# A Nanobody on Thioredoxin, One Round of Replacements at a Time

## The starting design and how it sits

Our starting design is a nanobody, a single antibody domain, and its target is thioredoxin from the archaeon Candidatus Methanomassiliicoccus intestinalis. Thioredoxins are small proteins that exchange disulfide bonds through a pair of cysteines. One caution before we look: the structures and the verdicts are all computed, and nobody has measured any of this binding at the bench.

Target, thioredoxin: MSENAIEISQDNFEKITKENSKLIVDCWAPWCGPCRMMGPIIDNLAVKHAGNVVFGKLNVDDNPVISAKYGISAIPTLLLFKDGEFVTQSVGLMPENEIESWMKNYF

Starting binder, nanobody: QVQLQESGGGLVQAGGSLRLSCKASGITSSINYMTWYRQAPGKERELVALIDSDGETITVDSVKGRFTISRDNVQNTVYLEMNNLKPEDTAVYYCNAQSYLRKKEYWGQGTQVTVSS

Here is the predicted structure of the unmutated complex.
């Protein structure tokens, strides 16, 4: 499995959720300043948790069907999936330690 | 369609306090959250604090415990209360608003904060 954050799109979303029991998706867009700050944090977490938790990035402008399905109305937003099922989401920029604490509630 | 006007900047001695205001006008009902950024000379613009429409806030570690963001929804104004100011806080402070529906961020013109020793 990749040690870096995976690009997620409408084309691979089902496959990625099926193949990975613990998945976090960073929903972002190019016009979103706080998203640029969260991107490197997600990259670090992807490496740190490689082999355990998979991290993905989803551009909401390019993937409107997924964005609508999960009711995304503010970014950045983290989506949490466990065993192929959506569990919860968290809206807003978060530092690395807060993301880790948040995901421990579910993983 | 959204105009942001910052105020409250100025010159202050180290250890002092300032309160910045950012008044939003125009079509403000679509704003998801508002953010204070700052840009020191020779540095990239950085996020300082954010407040969402529910009143939840995030403050970066470098100013945590010293800066507080708040909002008055009646006046469409966001505040940044800055305490125990340090020369490192010297920067132009910018107000920003996100509208997810319009896929836009809006910026104010900036207000200078200068902290002298």
């Amino acid at each position: 499995m990749s040690e870096n954050a995976i690009e997620i799109s409408q084309d691979n979303f089902e496959k990625i959720t099926k193949e990975n029991s613990k998945l976090i998706v960073d929903c972002w867009a190019p016009w979103c300043g706080p998203c640029r700050m969260m991107g490197p944090i997600i990259d670090n977490l992807a490496v740190k948790h490689a082999g355990n938790v998979v991290f993905g990035k989803l551009n909401v402008d390019d993937n409107p069907v997924i964005s609508a399905k999960y009711g995304i109305s503010a970014i950045p937003t983290l989506l949490l999936f466990k065993d192929g099922e959506f569990v919860t989401q968290s809206v807003g920029l978060m530092p690395e330690n807060e993301i880790e604490s948040w995901m421990k509630n579910y993983f | 369609q959204v105009q942001l006007q910052e105020s409250g900047g100025g010159l202050v001695q180290a250890g002092g306090s300032l309160r910045l205001s950012c008044k939003a006008s125009g079509i403000t009902s679509s704003i998801n959250y508002m953010t204070w950024y700052r840009q020191a000379p020779g540095k990239e613009r950085e996020l300082v604090a954010l407040i969402d429409s529910d009143g939840e806030t995030i403050t970066v570690d470098s100013v945590k415990g010293r800066f507080t963001i708040s909002r008055d929804n009646v006046q469409n104004t966001v505040y940044l209360e800055m305490n125990n100011l340090k020369p490192e806080d010297t920067a132009v402070y910018y107000c920003n608003a996100q509208s997810y529906l319009r896929k836009k961020e809006y910026w104010g013109q900036g207000t200078q904060v200068t902290v002298s020793s």

Residue numbers simply count along each chain, so the nanobody's do not follow an antibody numbering scheme.

The modelled binder sits over the cysteine-containing loop of the target, around Trp31, Cys32 and Pro34, and over two neighbouring stretches, Ile72 to Ile75 and Val91 to Pro95. In the first binding loop, CDR1, the binder's Asn32 hydrogen-bonds to the backbone of Ser73, and Tyr33 lies against Pro34 and Ile75. Leu47, from the framework, covers Pro34 and Met37. Ile58, in CDR2, rests on Leu93. CDR3 brings the most: Tyr100 spreads over Trp31, Val60 and the Ile72 to Ile75 stretch, Gln98 and Glu105 reach the target's backbone, and Lys103 pairs its charge with Asp61.

In each trial, one or more replacements go into the best design so far, which I'll call the parent.

## Trial 1: tyrosine in place of Ile58

Variant tyrosine in place of Ile58 is annotated as affinity-lowering, a prediction like every label here. The parent stays. Ile58 is a greasy CDR2 side chain resting on the target's Leu93. Tyrosine is larger and carries a polar hydroxyl, and the model can't place it with confidence. Perhaps that hydroxyl is unwelcome beside an oily neighbour.

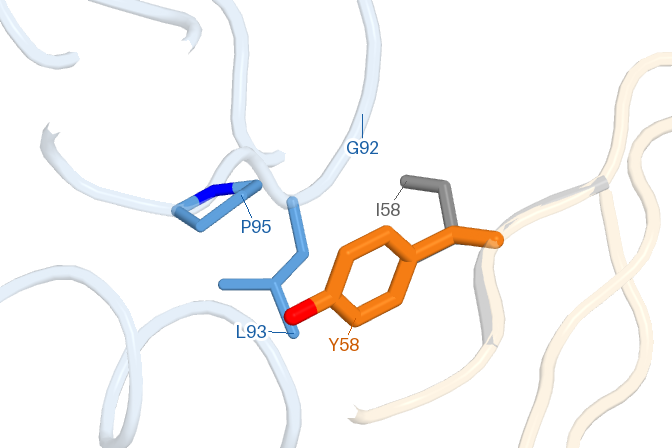
Tyrosine in place of Ile58, laid onto the earlier design's pose, near target residues Gly92, Leu93 and Pro95; the old side chain is gray, the new one orange and the target's residues blue. Only one of the repeated predictions is pictured each time, with dashes for its possible hydrogen bonds; the text follows the consensus of the predictions, so the two can differ.

## Trial 2: serine for Asn32, leucine for Ile58, glycine for Ser99

Summary for serine in place of Asn32, leucine in place of Ile58 and glycine in place of Ser99: a predicted setback, and the parent is kept. Asn32 gives a hydrogen bond to the backbone of the target's Ser73 and contact with Ala74. Serine is shorter, so that reach may be lost. Leucine keeps position 58 greasy, while Ser99 only grazes Trp31 to begin with. None of the new residues is placed reliably, and the trial can't divide the blame.

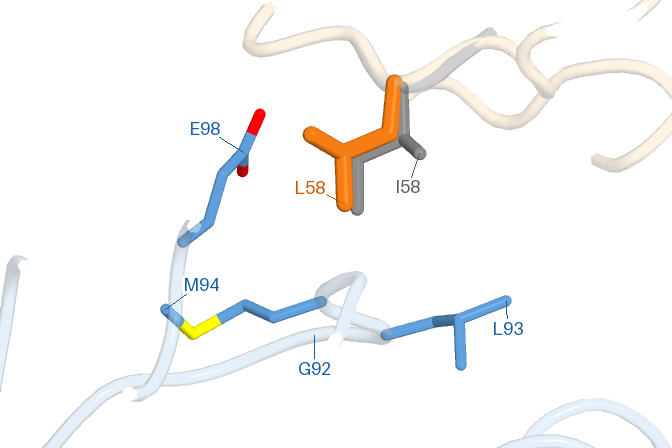
Leucine in place of Ile58, laid onto the earlier design's pose, near target residues Gly92, Leu93, Met94 and Glu98.

## Trial 3: glutamate for Leu50, arginine for Ser99, isoleucine for Lys103

Consider glutamate in place of Leu50, arginine in place of Ser99 and isoleucine in place of Lys103, which together are predicted to worsen binding. The parent carries on. In it, Leu50 and Ser99 make only slight contact, with Pro34 and Trp31. Lys103 does more, lying on Trp31 and forming a salt bridge with Asp61. Isoleucine has no charge, so it can't keep that bridge, a likely part of the loss, though the three changes are not separated.

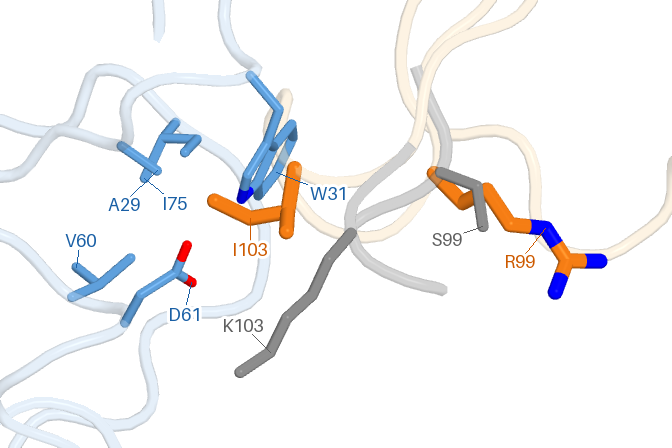
Isoleucine in place of Lys103 and arginine in place of Ser99, laid onto the earlier design's pose, near target residues Ala29, Trp31, Val60, Asp61 and Ile75.

## Trial 4: arginine for Tyr33, tryptophan for Tyr100, glutamine for Lys104

Variant arginine in place of Tyr33, tryptophan in place of Tyr100 and glutamine in place of Lys104 is annotated as affinity-lowering by the prediction, so the parent is unchanged. Tyr33 contacts Pro34 and Ile75 and hydrogen-bonds to the backbone of Ile75. Arginine brings a positive charge to that fairly greasy spot, which may suit it poorly. Tryptophan at least keeps position 100 aromatic, and Lys104 is only a fringe contact of Trp31. The new placements are uncertain.

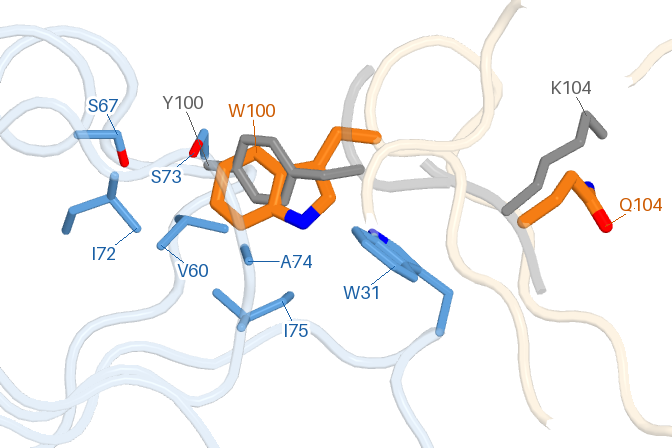
Tryptophan in place of Tyr100 and glutamine in place of Lys104, near target residues Trp31, Val60, Ser67, Ile72, Ser73, Ala74 and Ile75.

## Trial 5: tyrosine for Gln98, serine for Tyr100, methionine for Lys103

Summary for tyrosine in place of Gln98, serine in place of Tyr100 and methionine in place of Lys103: a setback, as predicted, and the parent holds. All three sites are in CDR3, and all three are busy. Tyr100 covers Trp31, Val60 and Ile72 through Ile75, and serine is far too small to cover as much. Methionine also gives up the charge that Lys103 offers Asp61. Either could account for the loss, as could the change at Gln98.

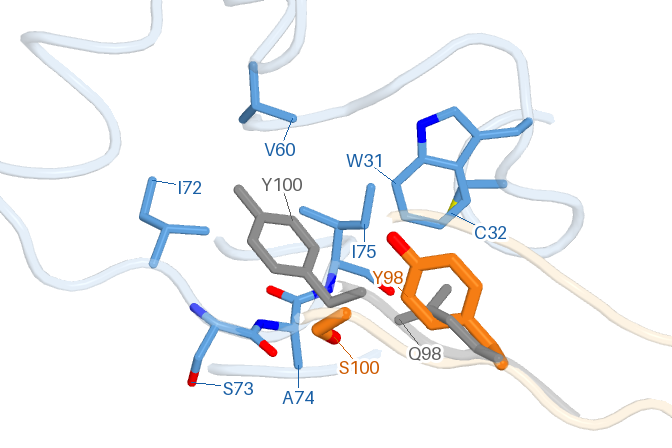
Serine in place of Tyr100 and tyrosine in place of Gln98, laid onto the earlier design's pose, near target residues Trp31, Cys32, Val60, Ile72, Ser73, Ala74 and Ile75.

## Trial 6: tryptophan in place of Tyr100

Consider tryptophan in place of Tyr100, which is predicted to leave binding about as it was. With no gain, the parent remains. Here the change from Trial 4 stands alone. Tyr100 lies across Trp31, Val60 and the Ile72 to Ile75 stretch, and tryptophan offers another broad aromatic surface. That likeness may be why little changes, though the model is unsure of the new ring's position.

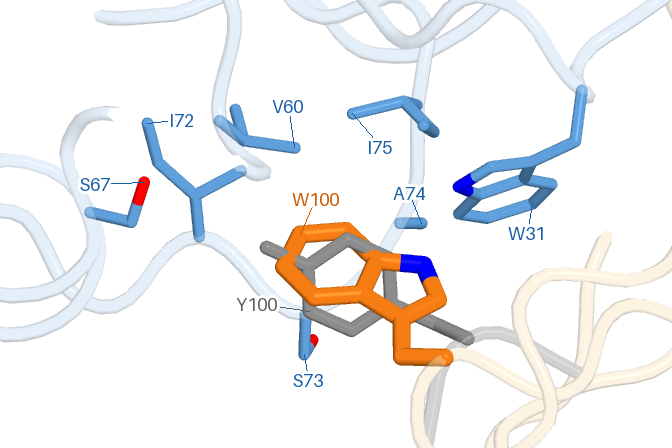
Tryptophan in place of Tyr100, near target residues Trp31, Val60, Ser67, Ile72, Ser73, Ala74 and Ile75.

## Trial 7: aspartate in place of Leu50

Variant aspartate in place of Leu50 is annotated as affinity-enhancing, again by prediction, and it becomes the new parent. Leu50, in CDR2, makes only light contact with Pro34. Asp50 makes equally light contact, but with Val91 and Gly92. Elsewhere, Tyr33 loses its hydrogen bond to the backbone of Ile75. On paper that is no gain, so the contacts don't explain the improvement. It does belong to this one replacement.

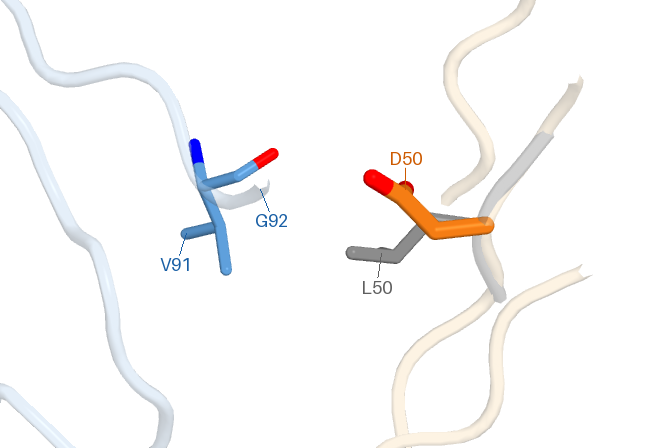
Aspartate in place of Leu50, with the old binder laid onto the new pose, near target residues Val91 and Gly92.

## Trial 8: phenylalanine for Tyr33, phenylalanine for Tyr100, arginine for Lys103

Summary for phenylalanine in place of Tyr33, phenylalanine in place of Tyr100 and arginine in place of Lys103: a predicted setback, leaving the Asp50 parent in place. In that parent, Tyr33 lies on Ala74 and Val91, and Lys103 still pairs with Asp61. These are gentle swaps: the rings stay aromatic and the charge stays positive. What goes is two tyrosine hydroxyls, which may matter, but the model's placements are too unsure to show how.

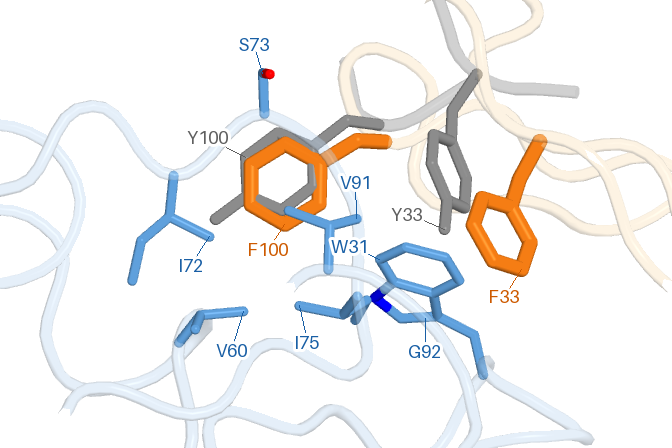
Phenylalanine in place of Tyr100 and of Tyr33, near target residues Trp31, Val60, Ile72, Ser73, Ile75, Val91 and Gly92.

## Trial 9: isoleucine in place of Lys104

Consider isoleucine in place of Lys104, which is predicted to worsen binding, so the parent stands. Lys104 sits at the edge of the CDR3 contact and only skims Trp31. Isoleucine removes a positive charge and puts a greasy side chain there instead. With so little contact to lose, the change in character is the likelier cause, though the new residue's position isn't settled.

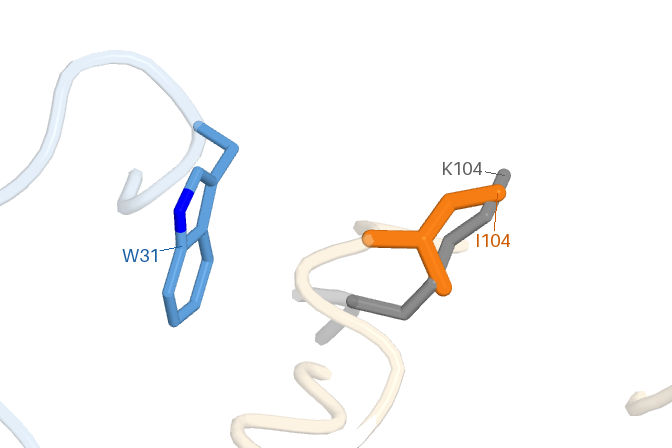
Isoleucine in place of Lys104, near target residue Trp31.

## Trial 10: glutamate in place of Asp50

Variant glutamate in place of Asp50 is annotated as affinity-preserving: the prediction puts it level with the parent, which therefore stays. Asp50 only brushes Val91 and Gly92. The longer glutamate settles on Gly92 and hydrogen-bonds to the backbone of Leu93. The contacts look richer, yet no predicted gain follows. Both side chains are acidic, and that shared charge may be what counts here.

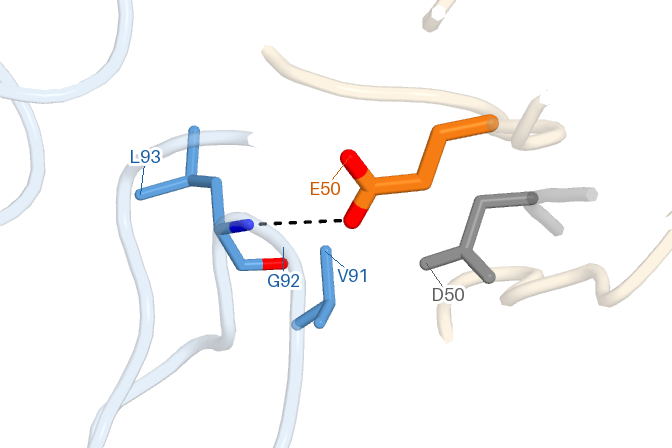
Glutamate in place of Asp50, near target residues Val91, Gly92 and Leu93.

## Trial 11: lysine for Asn32, glycine for Tyr33, lysine for Tyr100

Summary for lysine in place of Asn32, glycine in place of Tyr33 and lysine in place of Tyr100: a large predicted setback. The parent is kept. Its Asn32 hydrogen-bonds to the backbone of Ser73, and its two tyrosines lie on the target, Tyr100 most broadly. Glycine has no side chain to make contact, and lysine has no aromatic ring. Losing both rings probably hurts, though the share of each change is unknown.

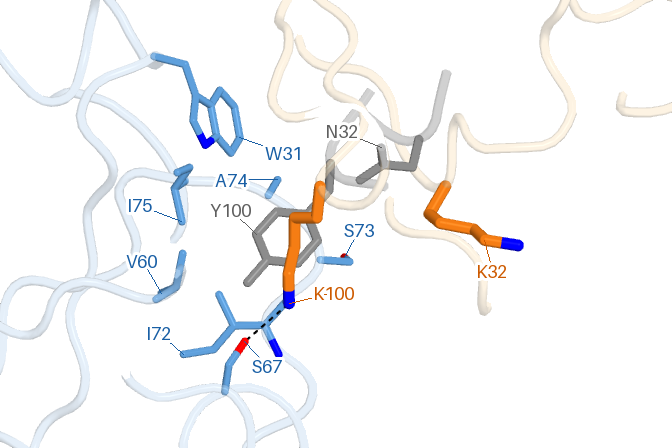
Lysine in place of Tyr100 and of Asn32, near target residues Trp31, Val60, Ser67, Ile72, Ser73, Ala74 and Ile75.

## Trial 12: serine for Tyr33, valine for Gln98, serine for Tyr100

Consider serine in place of Tyr33, valine in place of Gln98 and serine in place of Tyr100, which is predicted to worsen binding by a wide margin. The parent goes on unchanged. Once more both tyrosines go, this time to small polar residues. Valine, meanwhile, can't make the side-chain hydrogen bond that Gln98 gives the backbone of Ile75. The lost aromatic surface is a fair suspect, but not an isolated one.

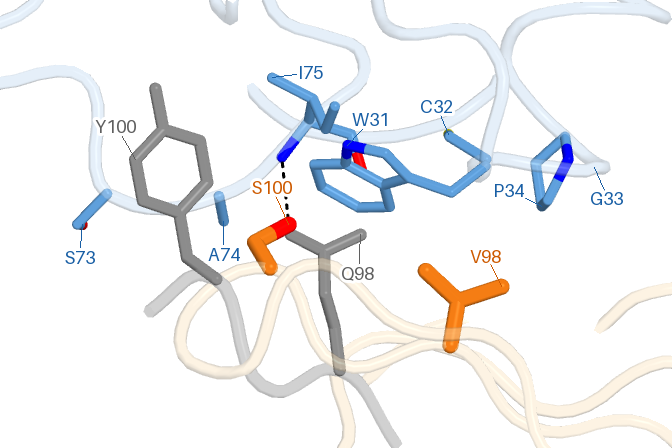
Serine in place of Tyr100 and valine in place of Gln98, near target residues Trp31, Cys32, Gly33, Pro34, Ser73, Ala74 and Ile75.

## Trial 13: phenylalanine for Ile58, lysine for Ser99, arginine for Lys104

Variant phenylalanine in place of Ile58, lysine in place of Ser99 and arginine in place of Lys104 is annotated as affinity-enhancing by the prediction, and all three replacements pass into the new parent. The contacts offer little reason. Phe58 and Lys99 find no lasting partner on the target, and Arg104 skims Trp31 just as Lys104 did. Away from these sites, Leu47 gains Gly92 while Gln98 loses Ile75. The credit belongs to the group.

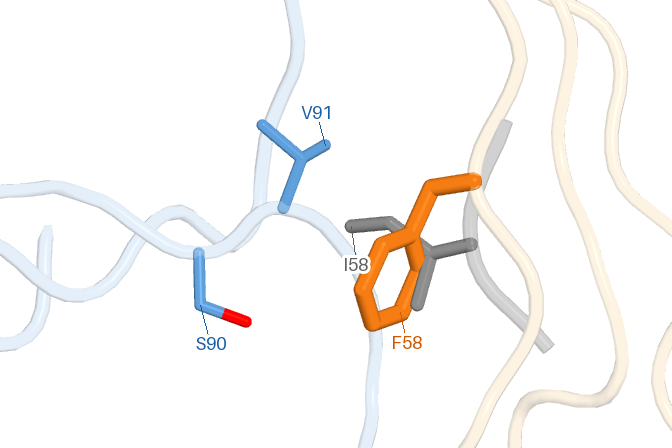
Phenylalanine in place of Ile58, near target residues Ser90 and Val91.

## Trial 14: methionine for Asn32, glycine for Asp54, threonine for Glu56

Summary for methionine in place of Asn32, glycine in place of Asp54 and threonine in place of Glu56: a large setback in the prediction, so the parent stays. Asp54 and Glu56 have no steady contact with the target. Asn32 does, through its hydrogen bond to the backbone of Ser73, and methionine's side chain can't replace that bond. This is the clearest visible loss, but the combination hides how much it weighs.

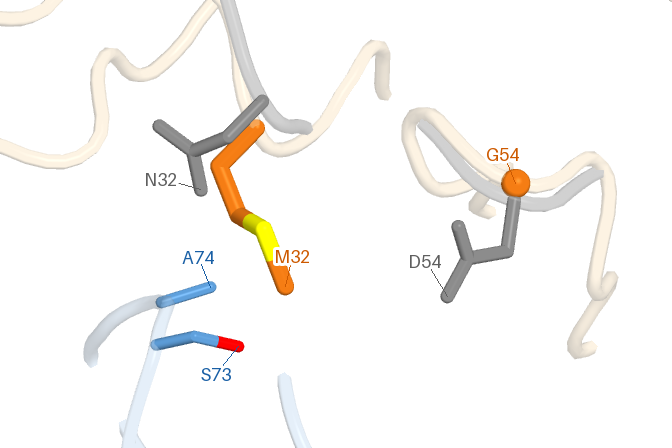
Methionine in place of Asn32 and glycine in place of Asp54, laid onto the earlier design's pose, near target residues Ser73 and Ala74.

## Trial 15: threonine for Glu56, glycine for Gln98, alanine for Arg102

Consider threonine in place of Glu56, glycine in place of Gln98 and alanine in place of Arg102, which is predicted to improve binding strongly. All three join the parent. Gly98 gives up the contacts of Gln98 with Trp31 and Ala74, and its hydrogen bond to the backbone of Ile75. But the whole binder shifts. Asn32 now bonds to the backbone of Ile75 instead of Ser73, Tyr33 moves onto Trp31, and Thr56 touches Val91, Leu93 and Met94. The smaller side chains may leave room for this new seat; which one matters most is open.

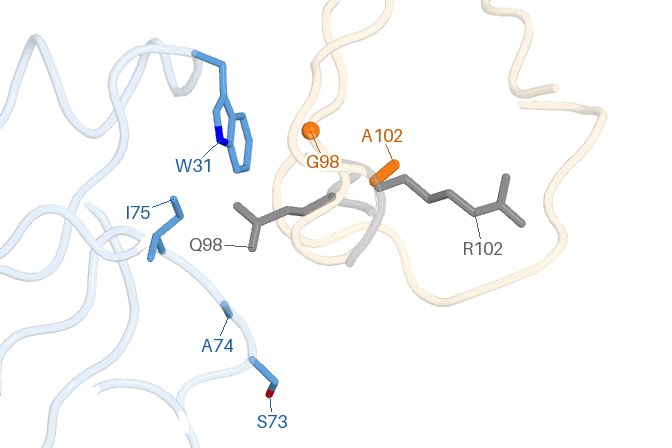
Glycine in place of Gln98 and alanine in place of Arg102, near target residues Trp31, Ser73, Ala74 and Ile75.

## Trial 16: asparagine for Asp54, methionine for Arg104, tryptophan for Glu105

Variant asparagine in place of Asp54, methionine in place of Arg104 and tryptophan in place of Glu105 is annotated as strongly affinity-lowering, by prediction, and the parent is untouched. Asp54 and Arg104 sit at the margins, near Val91 and Trp31. Glu105 lies on Trp31 and hydrogen-bonds to the backbone of Gly33. Tryptophan is much bulkier and lacks the acid group, so that anchor is probably lost. The other two changes may add to the damage.

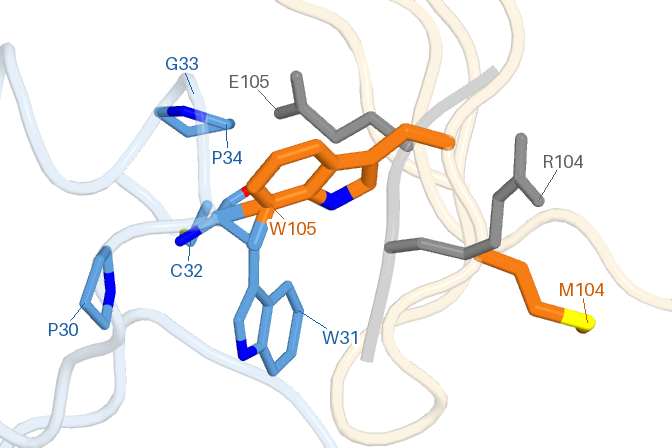
Tryptophan in place of Glu105 and methionine in place of Arg104, near target residues Pro30, Trp31, Cys32, Gly33 and Pro34.

## Trial 17: isoleucine for Phe58, serine for Lys99, lysine for Arg104

Summary for isoleucine in place of Phe58, serine in place of Lys99 and lysine in place of Arg104: a large predicted setback, with the parent retained. This returns three positions to their starting residues, but in a binder that now sits differently. Since the shift, Phe58 lies on Met37, Leu93, Met94 and Pro95. Isoleucine is greasy too, but smaller and without a ring, so it probably covers less. Lys99 and Arg104 make only slight contact with Trp31.

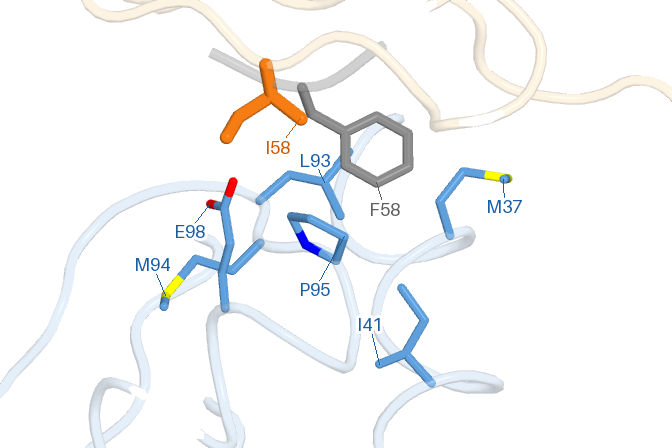
Isoleucine in place of Phe58, near target residues Met37, Ile41, Leu93, Met94, Pro95 and Glu98.

## Trial 18: arginine for Thr56, glutamine for Phe58, methionine for Tyr100

Consider arginine in place of Thr56, glutamine in place of Phe58 and methionine in place of Tyr100, which is predicted to worsen binding severely. The parent survives. Two aromatic residues leave at once: Phe58 from its greasy patch, and Tyr100 from Val60 and the Ile72 to Ile75 stretch. Glutamine is polar and methionine has no ring, so both are doubtful substitutes. Thr56 makes only light contact, and its part can't be told apart.

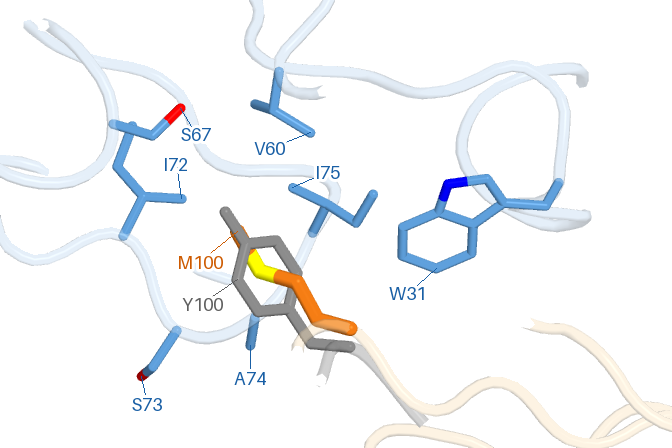
Methionine in place of Tyr100, near target residues Trp31, Val60, Ser67, Ile72, Ser73, Ala74 and Ile75.

## The best design

The overall best by prediction is the parent that emerges from Trial 15, rated far above the start. It carries Asp50, Thr56, Phe58, Lys99, Gly98, Ala102 and Arg104.

Final binder, nanobody: QVQLQESGGGLVQAGGSLRLSCKASGITSSINYMTWYRQAPGKERELVADIDSDGTTFTVDSVKGRFTISRDNVQNTVYLEMNNLKPEDTAVYYCNAGKYLAKREYWGQGTQVTVSS

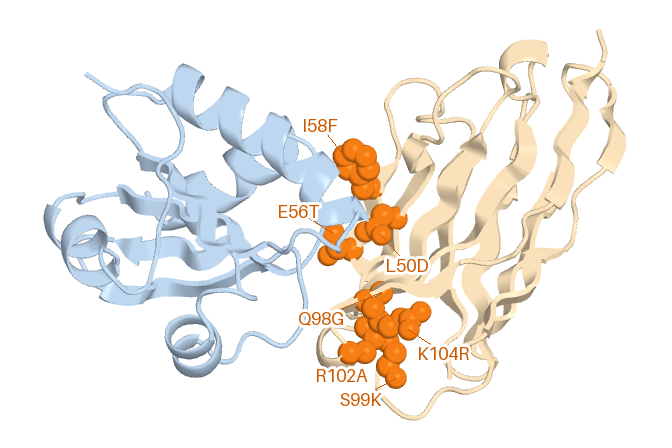
The whole final complex, with the target in pale blue, the binder in pale orange, and the side chains that differ from the start as orange spheres.

## What this target wants from a binder

The predictions favor an aromatic residue at position 100, over Val60 and the Ile72 to Ile75 stretch. Tyrosine and tryptophan come out level there, while serine, lysine and methionine appear only in losing combinations. So does phenylalanine, which leaves its case open. Tyr33 is also worth keeping, since every set that replaces it loses, though never alone.

At position 58, the final pose favors phenylalanine over the greasy patch of Met37, Leu93, Met94 and Pro95. Tyrosine fails alone in the starting design; isoleucine and glutamine fail in company later. At position 50, aspartate is the one clear single gain, and glutamate matches it there, even though glutamate loses as part of an earlier set.

For polar anchors, the predictions favor keeping Asn32, which reaches the backbone of Ile75, and Glu105, which reaches that of Gly33. Lys103 also looks worth holding, though even arginine loses there in a group. At position 104, avoid isoleucine; a positive charge seems the safer choice, with the evidence mixed.

Finally, contacts are not everything. Gly98 gives up a hydrogen bond within the most successful set, while tyrosine and valine there belong to losing ones. Threonine at position 56 appears in both a winning and a losing set. A small residue may help when it lets the whole binder settle better, so judge the new seat as well as the contact lost.